Fitting a nanobody to an I36 peptidase inhibitor

A site that puts greasy side chains, a β-strand backbone and acidic loop residues close together asks a binder to bury nonpolar surface without stranding polar groups. Here that site belongs to a protein of peptidase inhibitor family I36 from Actinomycetes, possibly a single domain of it.

Target: MRVSTALAGFTAAAGLIGLTAVPASAAPYDDCRGLQLVCVFEHPDHGGLAVWTGAEDGTYRINYRTRTTGSNVVNSSSSFAHIKAYSGGKSCYVYPGREANLPGGINDNIGQIVITNWNGGLPAC

Starting nanobody: QLQLVESGGGLVQAGGSMRLSCAASRNISNFLIGWHRQAPGKQRELVAKIGRTKTFYADSVKGRFTISRDNTKNTVYLQMNSLKVEDTAVYYCAAVLFQVARFYWGQGTQVTVSS

Backbone model:
Amino acid sequence: MRVSTALAGFTAAAGLIGLTAVPASAAPYDDCRGLQLVCVFEHPDHGGLAVWTGAEDGTYRINYRTRTTGSNVVNSSSSFAHIKAYSGGKSCYVYPGREANLPGGINDNIGQIVITNWNGGLPAC
Amino acid sequence: QLQLVESGGGLVQAGGSMRLSCAASRNISNFLIGWHRQAPGKQRELVAKIGRTKTFYADSVKGRFTISRDNTKNTVYLQMNSLKVEDTAVYYCAAVLFQVARFYWGQGTQVTVSS
């Protein structure tokens, strides 16, 4: 890609070291915002890799990798994202356009994500 | 691995039409596909995206641009009508695999709208 900021988000390509005019970015976060997605990151403050993305309204069961590594949600969509724990019964929401580090009981314990048009009566993450 | 190749760009007069294609190297039915553009000196912006059932358009292109997909050809199209000089940019195709956060970008295709 001529605009290699997106490529740097997907790969750490050693062959691109000399292309300083198109620097690597925090591309998973930039890609999440650019595509207006709900994204789950493995570390707080959108750190590390994005491990899950969603865009359309719906209810999503979360696989083992995202469940046990997900620590932060960036909601770049126009919808609410409800983050529901796999065990223990806790839930919270992330408002459209906002980011949250997941609280204890949900962090590294994500069971379900619901993308929908209201806060679900949940506390904010 | 998914590879995306954009085509269809070029020079067009204002008021004209152009169709961009984003050819994927494999089946794309489980991907969200987006078109972005970057004009000289500006930040890259989302133009349109298409998921399994829904589309999105930036306000600046609503009513003029149409995104569509043909999963049997692994191709996404951007039909651009009523082109304006302001639409001049490099257009990039991007894809994300739902629920596993894998992002893919094409190389870009130049669109130049002359007055």

All structures and binding effects described here are computed, and none is an experimental result. Numbering is sequential along each chain rather than by an antibody scheme.

At the start, the nanobody's framework and part of CDR2 meet target L35 and Q36, other CDR2 residues hydrogen-bond to target E56, and CDR3 lies along the target strand V51–T53. Each design is made from and compared with the template, the best design so far.

The first design, F103→I, replaces a CDR3 ring resting on target D31, L35, L37 and T53. Predicted affinity falls. In a shifted pose, isoleucine pairs its backbone with target S25 and touches A27, D31 and L35, while two framework hydrogen bonds disappear. The ring's reach to L37 and T53 may help seat the nanobody.

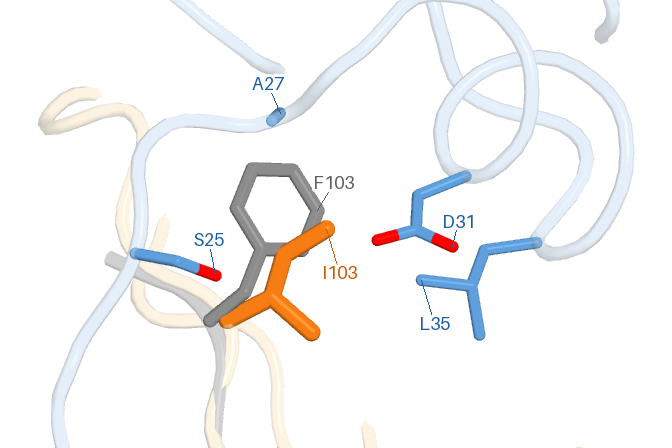
F103→I near target S25, A27, D31 and L35, with the old binder overlaid on the new pose (old side chain gray, new orange, target blue). Dashes in these pictures mark polar contacts in a single prediction; a bond that most other predictions lack is treated as absent in the text.

G51→K and Q99→D come together. In CDR2, G51 grazes target E56; in CDR3, Q99 lies against target W52 and Y60 and pairs its backbone with target T53. Computed binding goes down sharply. No reliable pose emerges, so neither mutation can be singled out.

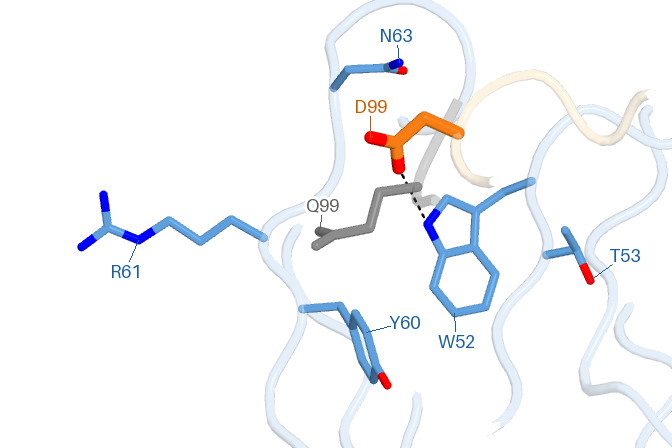
Q99→D near target W52, T53 and Y60.

K54→R changes a CDR2 residue whose backbone bonds to target E56, and F98→Y a CDR3 ring that brushes target T53 and A55. The pair is predicted to be harmless. Arginine forms a salt bridge with target D57 and tyrosine leans on A55, but these contacts bring no net gain, and the template stays.

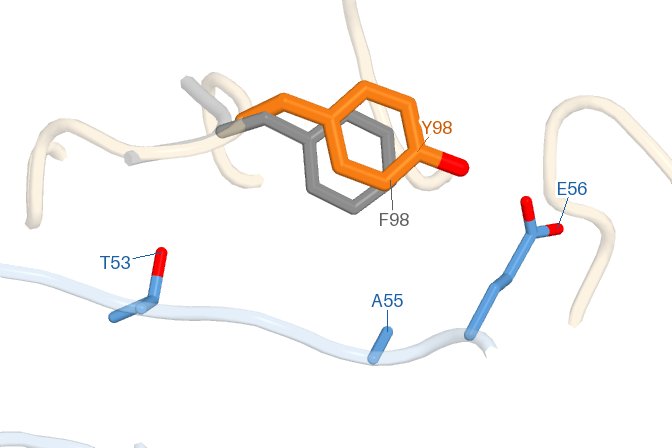
F98→Y near target T53, A55 and E56.

A95→Y and Y104→W enlarge two CDR3 residues that have no consistent target contact. The predicted effect is negative. Neither new ring finds a steady partner, and the pose moves, pulling binder H36 and V96 off target L35. The added bulk may disturb how CDR3 sits.

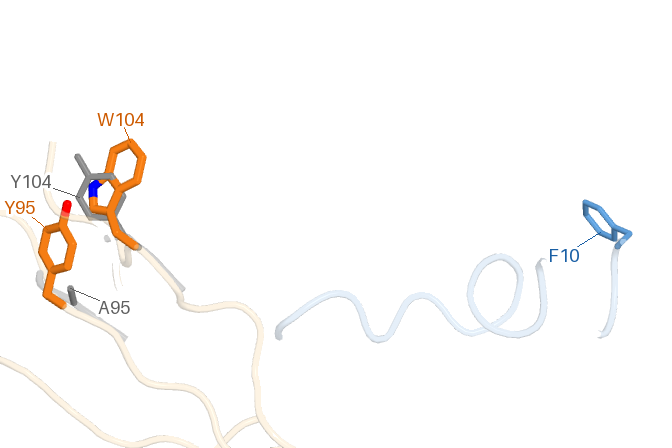
Y104→W and A95→Y with target F10.

Another design combines A95→E with R102→Y, again at CDR3 positions without steady target contact. Predicted affinity falls steeply. The complex cannot be placed with confidence, and the original contacts do not explain the loss.

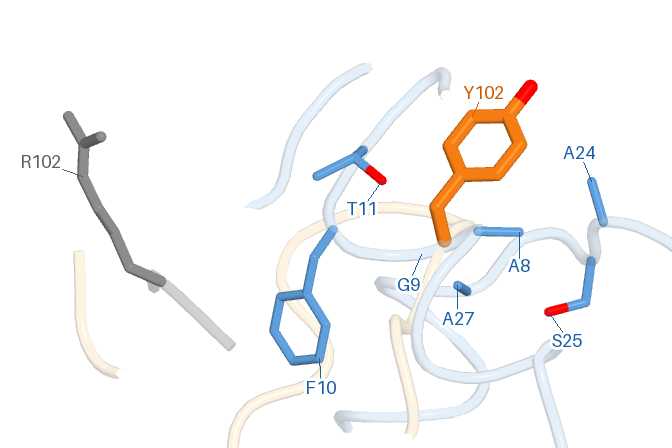
R102→Y overlaid on the template's pose, near target F10, S25 and A27.

L97→F alters a CDR3 residue that only skims target T53. Computed binding is essentially unchanged, and the mutation is not kept. Phenylalanine makes the same marginal contact, suggesting a peripheral position, although the pose shifts and sheds two framework hydrogen bonds.

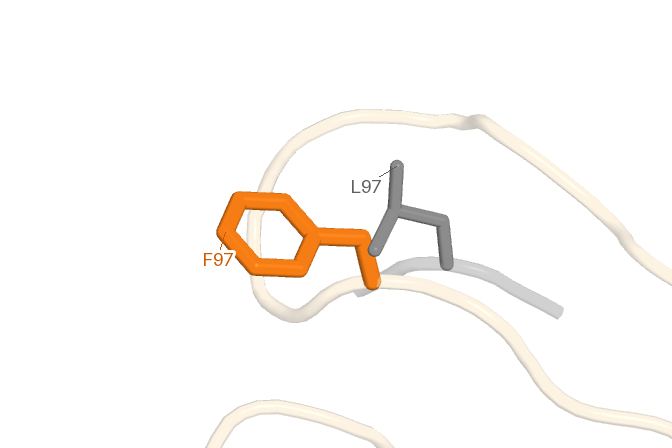
L97→F, with no target residue close enough to draw.

In CDR2, F56→Q replaces a ring lying against target Q36. The predicted effect is neutral, so the template stands. Glutamine hydrogen-bonds to the same Q36, whose amide apparently accepts a polar partner about as well as an aromatic one.

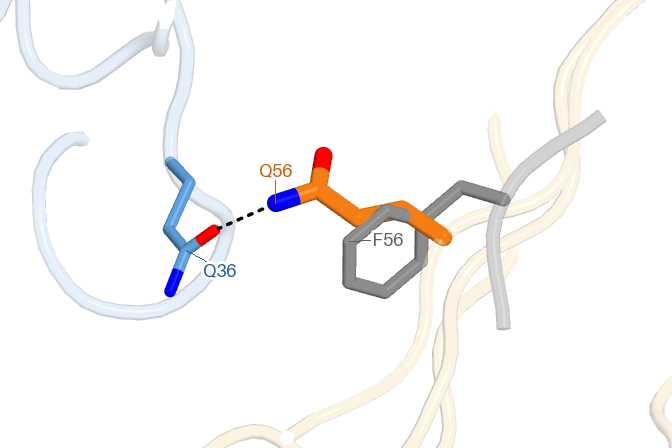
F56→Q beside target Q36.

V100→G removes a CDR3 side chain in glancing contact with target V51, W52 and T53. Predicted affinity rises, and this becomes the template. The glycine backbone makes two hydrogen bonds with target T53, one to its main chain. As the pose adjusts, binder Q99 gains a hydrogen bond to target W52, while binder V96 loses its packing. Glycine's small size and torsional freedom probably let the loop pair more closely with the strand.

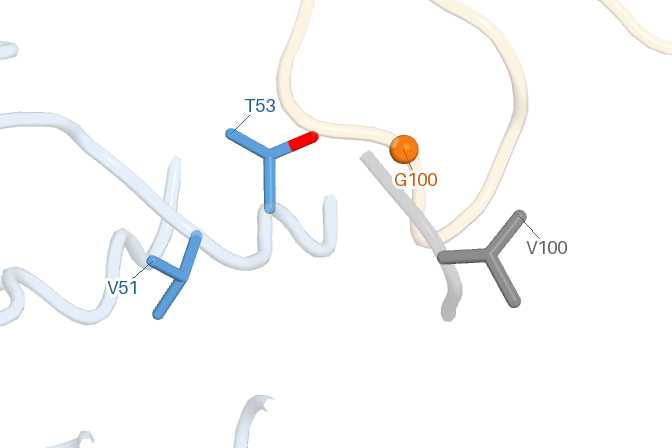
V100→G near target V51 and T53.

V96→D puts a charge at a CDR3 position that now only brushes target T53. It is predicted to be very harmful. No trustworthy pose remains, but target L35 and L37 are nearby in the template, and a carboxylate there might lose water without finding a partner.

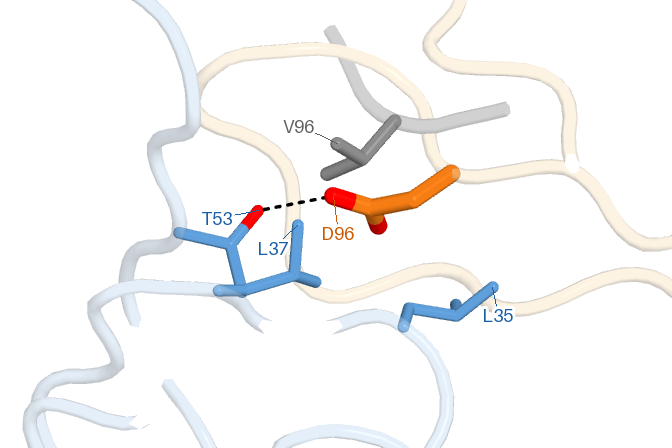
V96→D near target L35, L37 and T53.

L32→I changes a CDR1 residue touching target L37 and A55, while Q99→F replaces the glutamine engaging target W52, T53 and Y60. Computed binding drops a long way, leaving no dependable pose. Phenylalanine lacks glutamine's hydrogen-bonding amide, which may matter, though isoleucine could share the blame.

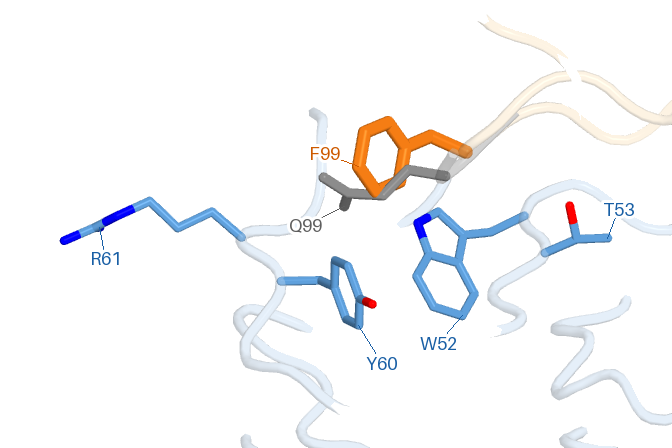
Q99→F near target W52, T53 and Y60.

Q99→T shortens that same glutamine, and A101→S adds a hydroxyl to a CDR3 residue nestled against target A50 and V51. The predicted effect is strongly negative. With the pose uncertain, lost reach at 99 and added polarity at 101 are both plausible causes.

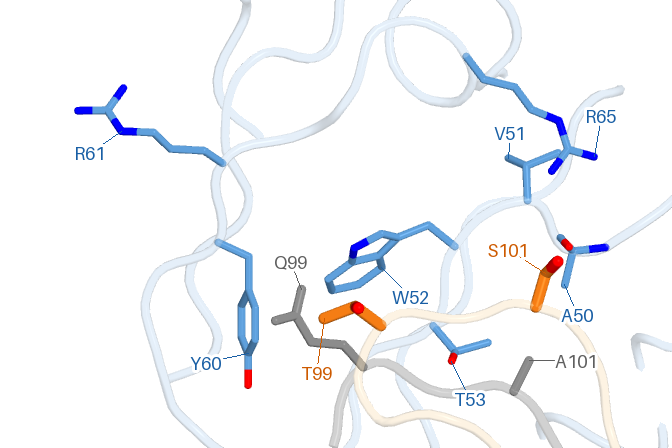
A101→S and Q99→T near target A50, V51, W52 and Y60.

V96→R and A101→R place long cations where valine grazes target T53 and alanine meets target A50 and V51. Predicted affinity plunges. No convincing complex forms, perhaps because this largely nonpolar patch cannot accommodate so much bulk and charge.

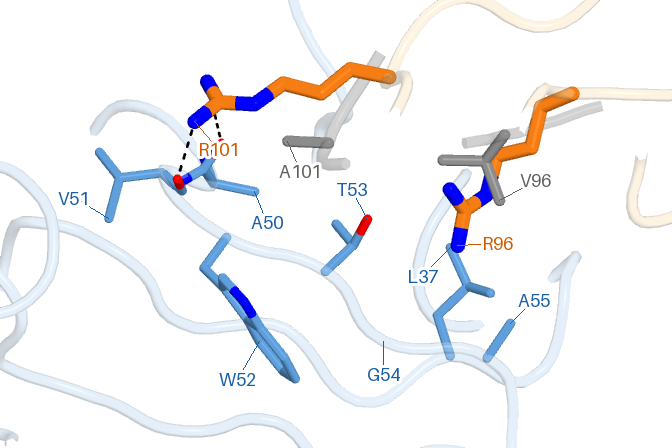
A101→R and V96→R near target L37, A50, V51 and T53.

Next come T53→R and F98→E. The nanobody's own T53, in CDR2, bonds through its backbone to target E56, while F98 lightly touches target T53 and E56. Computed binding goes up, and both mutations enter the template. In a shifted pose, arginine keeps the backbone bond, adds a salt bridge to E56 and hydrogen-bonds to the backbone of target D57. Binder E98 sits near the like-charged E56, so arginine looks the likelier contributor, but no design separates them.

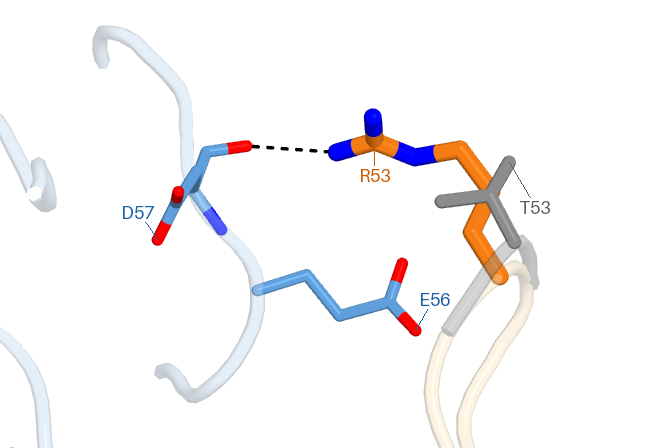
Binder T53→R near target E56 and D57.

L32→D replaces the CDR1 leucine, which now rests on target G54 and A55. The mutation is predicted to be helpful and is carried forward. Aspartate still touches A55 but lies close to the negative E56, so its own contacts hardly explain the gain. The benefit may come from the accompanying shift, in which binder R52 and K54 settle against target E56 and K54 hydrogen-bonds to target S79.

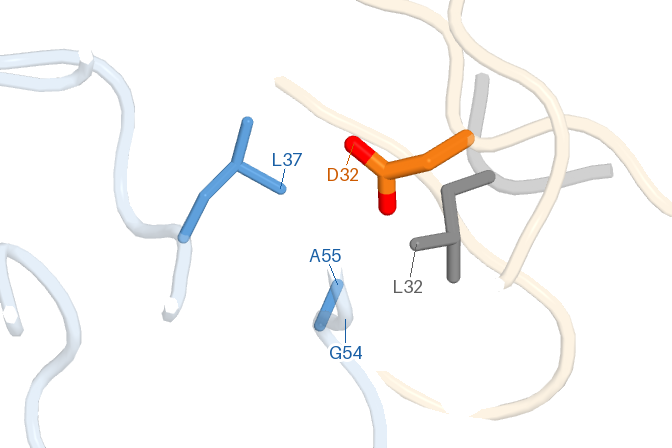
L32→D near target L37, G54 and A55.

D32→V then removes that charge from beside target A55 and E56. Predicted affinity falls. Valine keeps the A55 contact, but the pose moves: binder R52 loses its packing with target E56, K54 its bond to target S79, and E98 its contact with target Y60. This again suggests that aspartate acts through the overall seating.

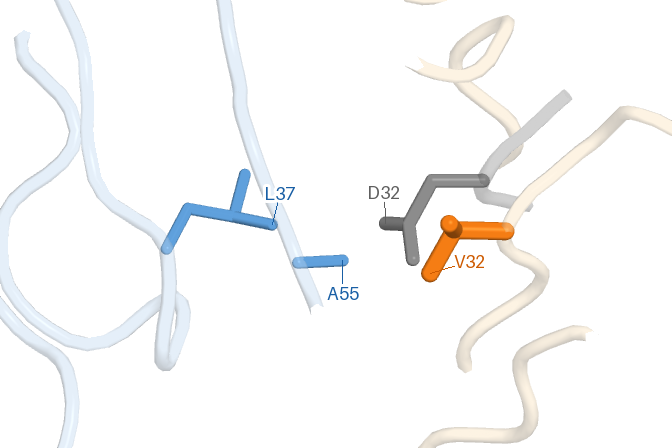
D32→V near target L37 and A55.

G51→L adds a side chain where glycine scarcely reaches target E56. Computed binding holds level, and the template is retained. Leucine covers target A55 and E56, but binder D32 leaves A55 and binder K54 loses its backbone bond to E56, so gains and losses may cancel.

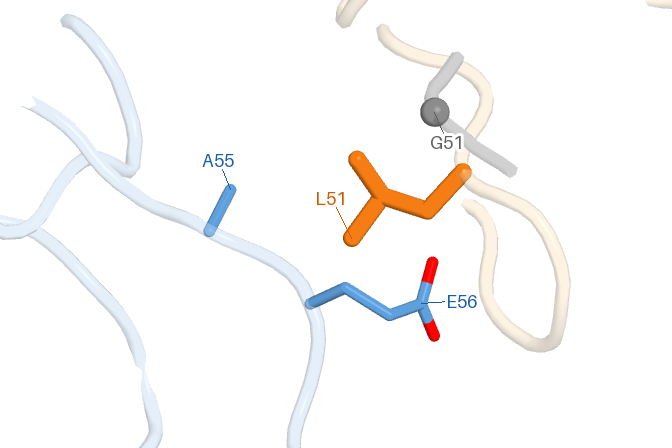
G51→L near target A55 and E56.

The best design carries L32→D, T53→R, F98→E and V100→G. Its interface is confidently modelled, and its predicted binding is far better than that of the starting nanobody.

Final nanobody: QLQLVESGGGLVQAGGSMRLSCAASRNISNFDIGWHRQAPGKQRELVAKIGRRKTFYADSVKGRFTISRDNTKNTVYLQMNSLKVEDTAVYYCAAVLEQGARFYWGQGTQVTVSS

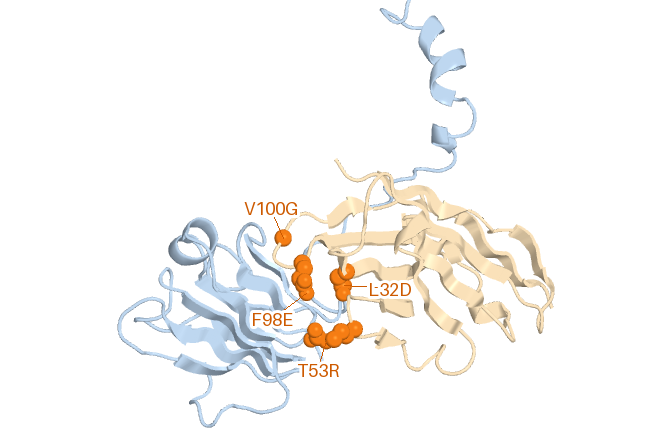
The final complex, with the target pale blue, the nanobody pale orange and the mutated side chains as orange spheres.

The predictions favor a CDR3 that pairs its backbone with target T53, using glutamine at 99 against target W52 and Y60, glycine at 100, and a small nonpolar residue at 101. The preferences at 99 and 101 rest on contacts and paired mutations only. Around target L35, Q36 and L37, phenylalanine suits binder position 103 better than isoleucine, binder L46 and K49 supply contacts that remain untested, and position 56 accepts phenylalanine or glutamine.

At target E56 and D57, the predictions favor a basic CDR2, with R52, R53 and K54 offering backbone hydrogen bonds and the latter two adding salt bridges. R53 is supported only in company with E98, and aspartate at binder position 32 outperforms leucine and valine despite the nearby acid. The predictions argue against charge at binder position 96 and, less directly, against replacing Q99 or enlarging A95 or A101.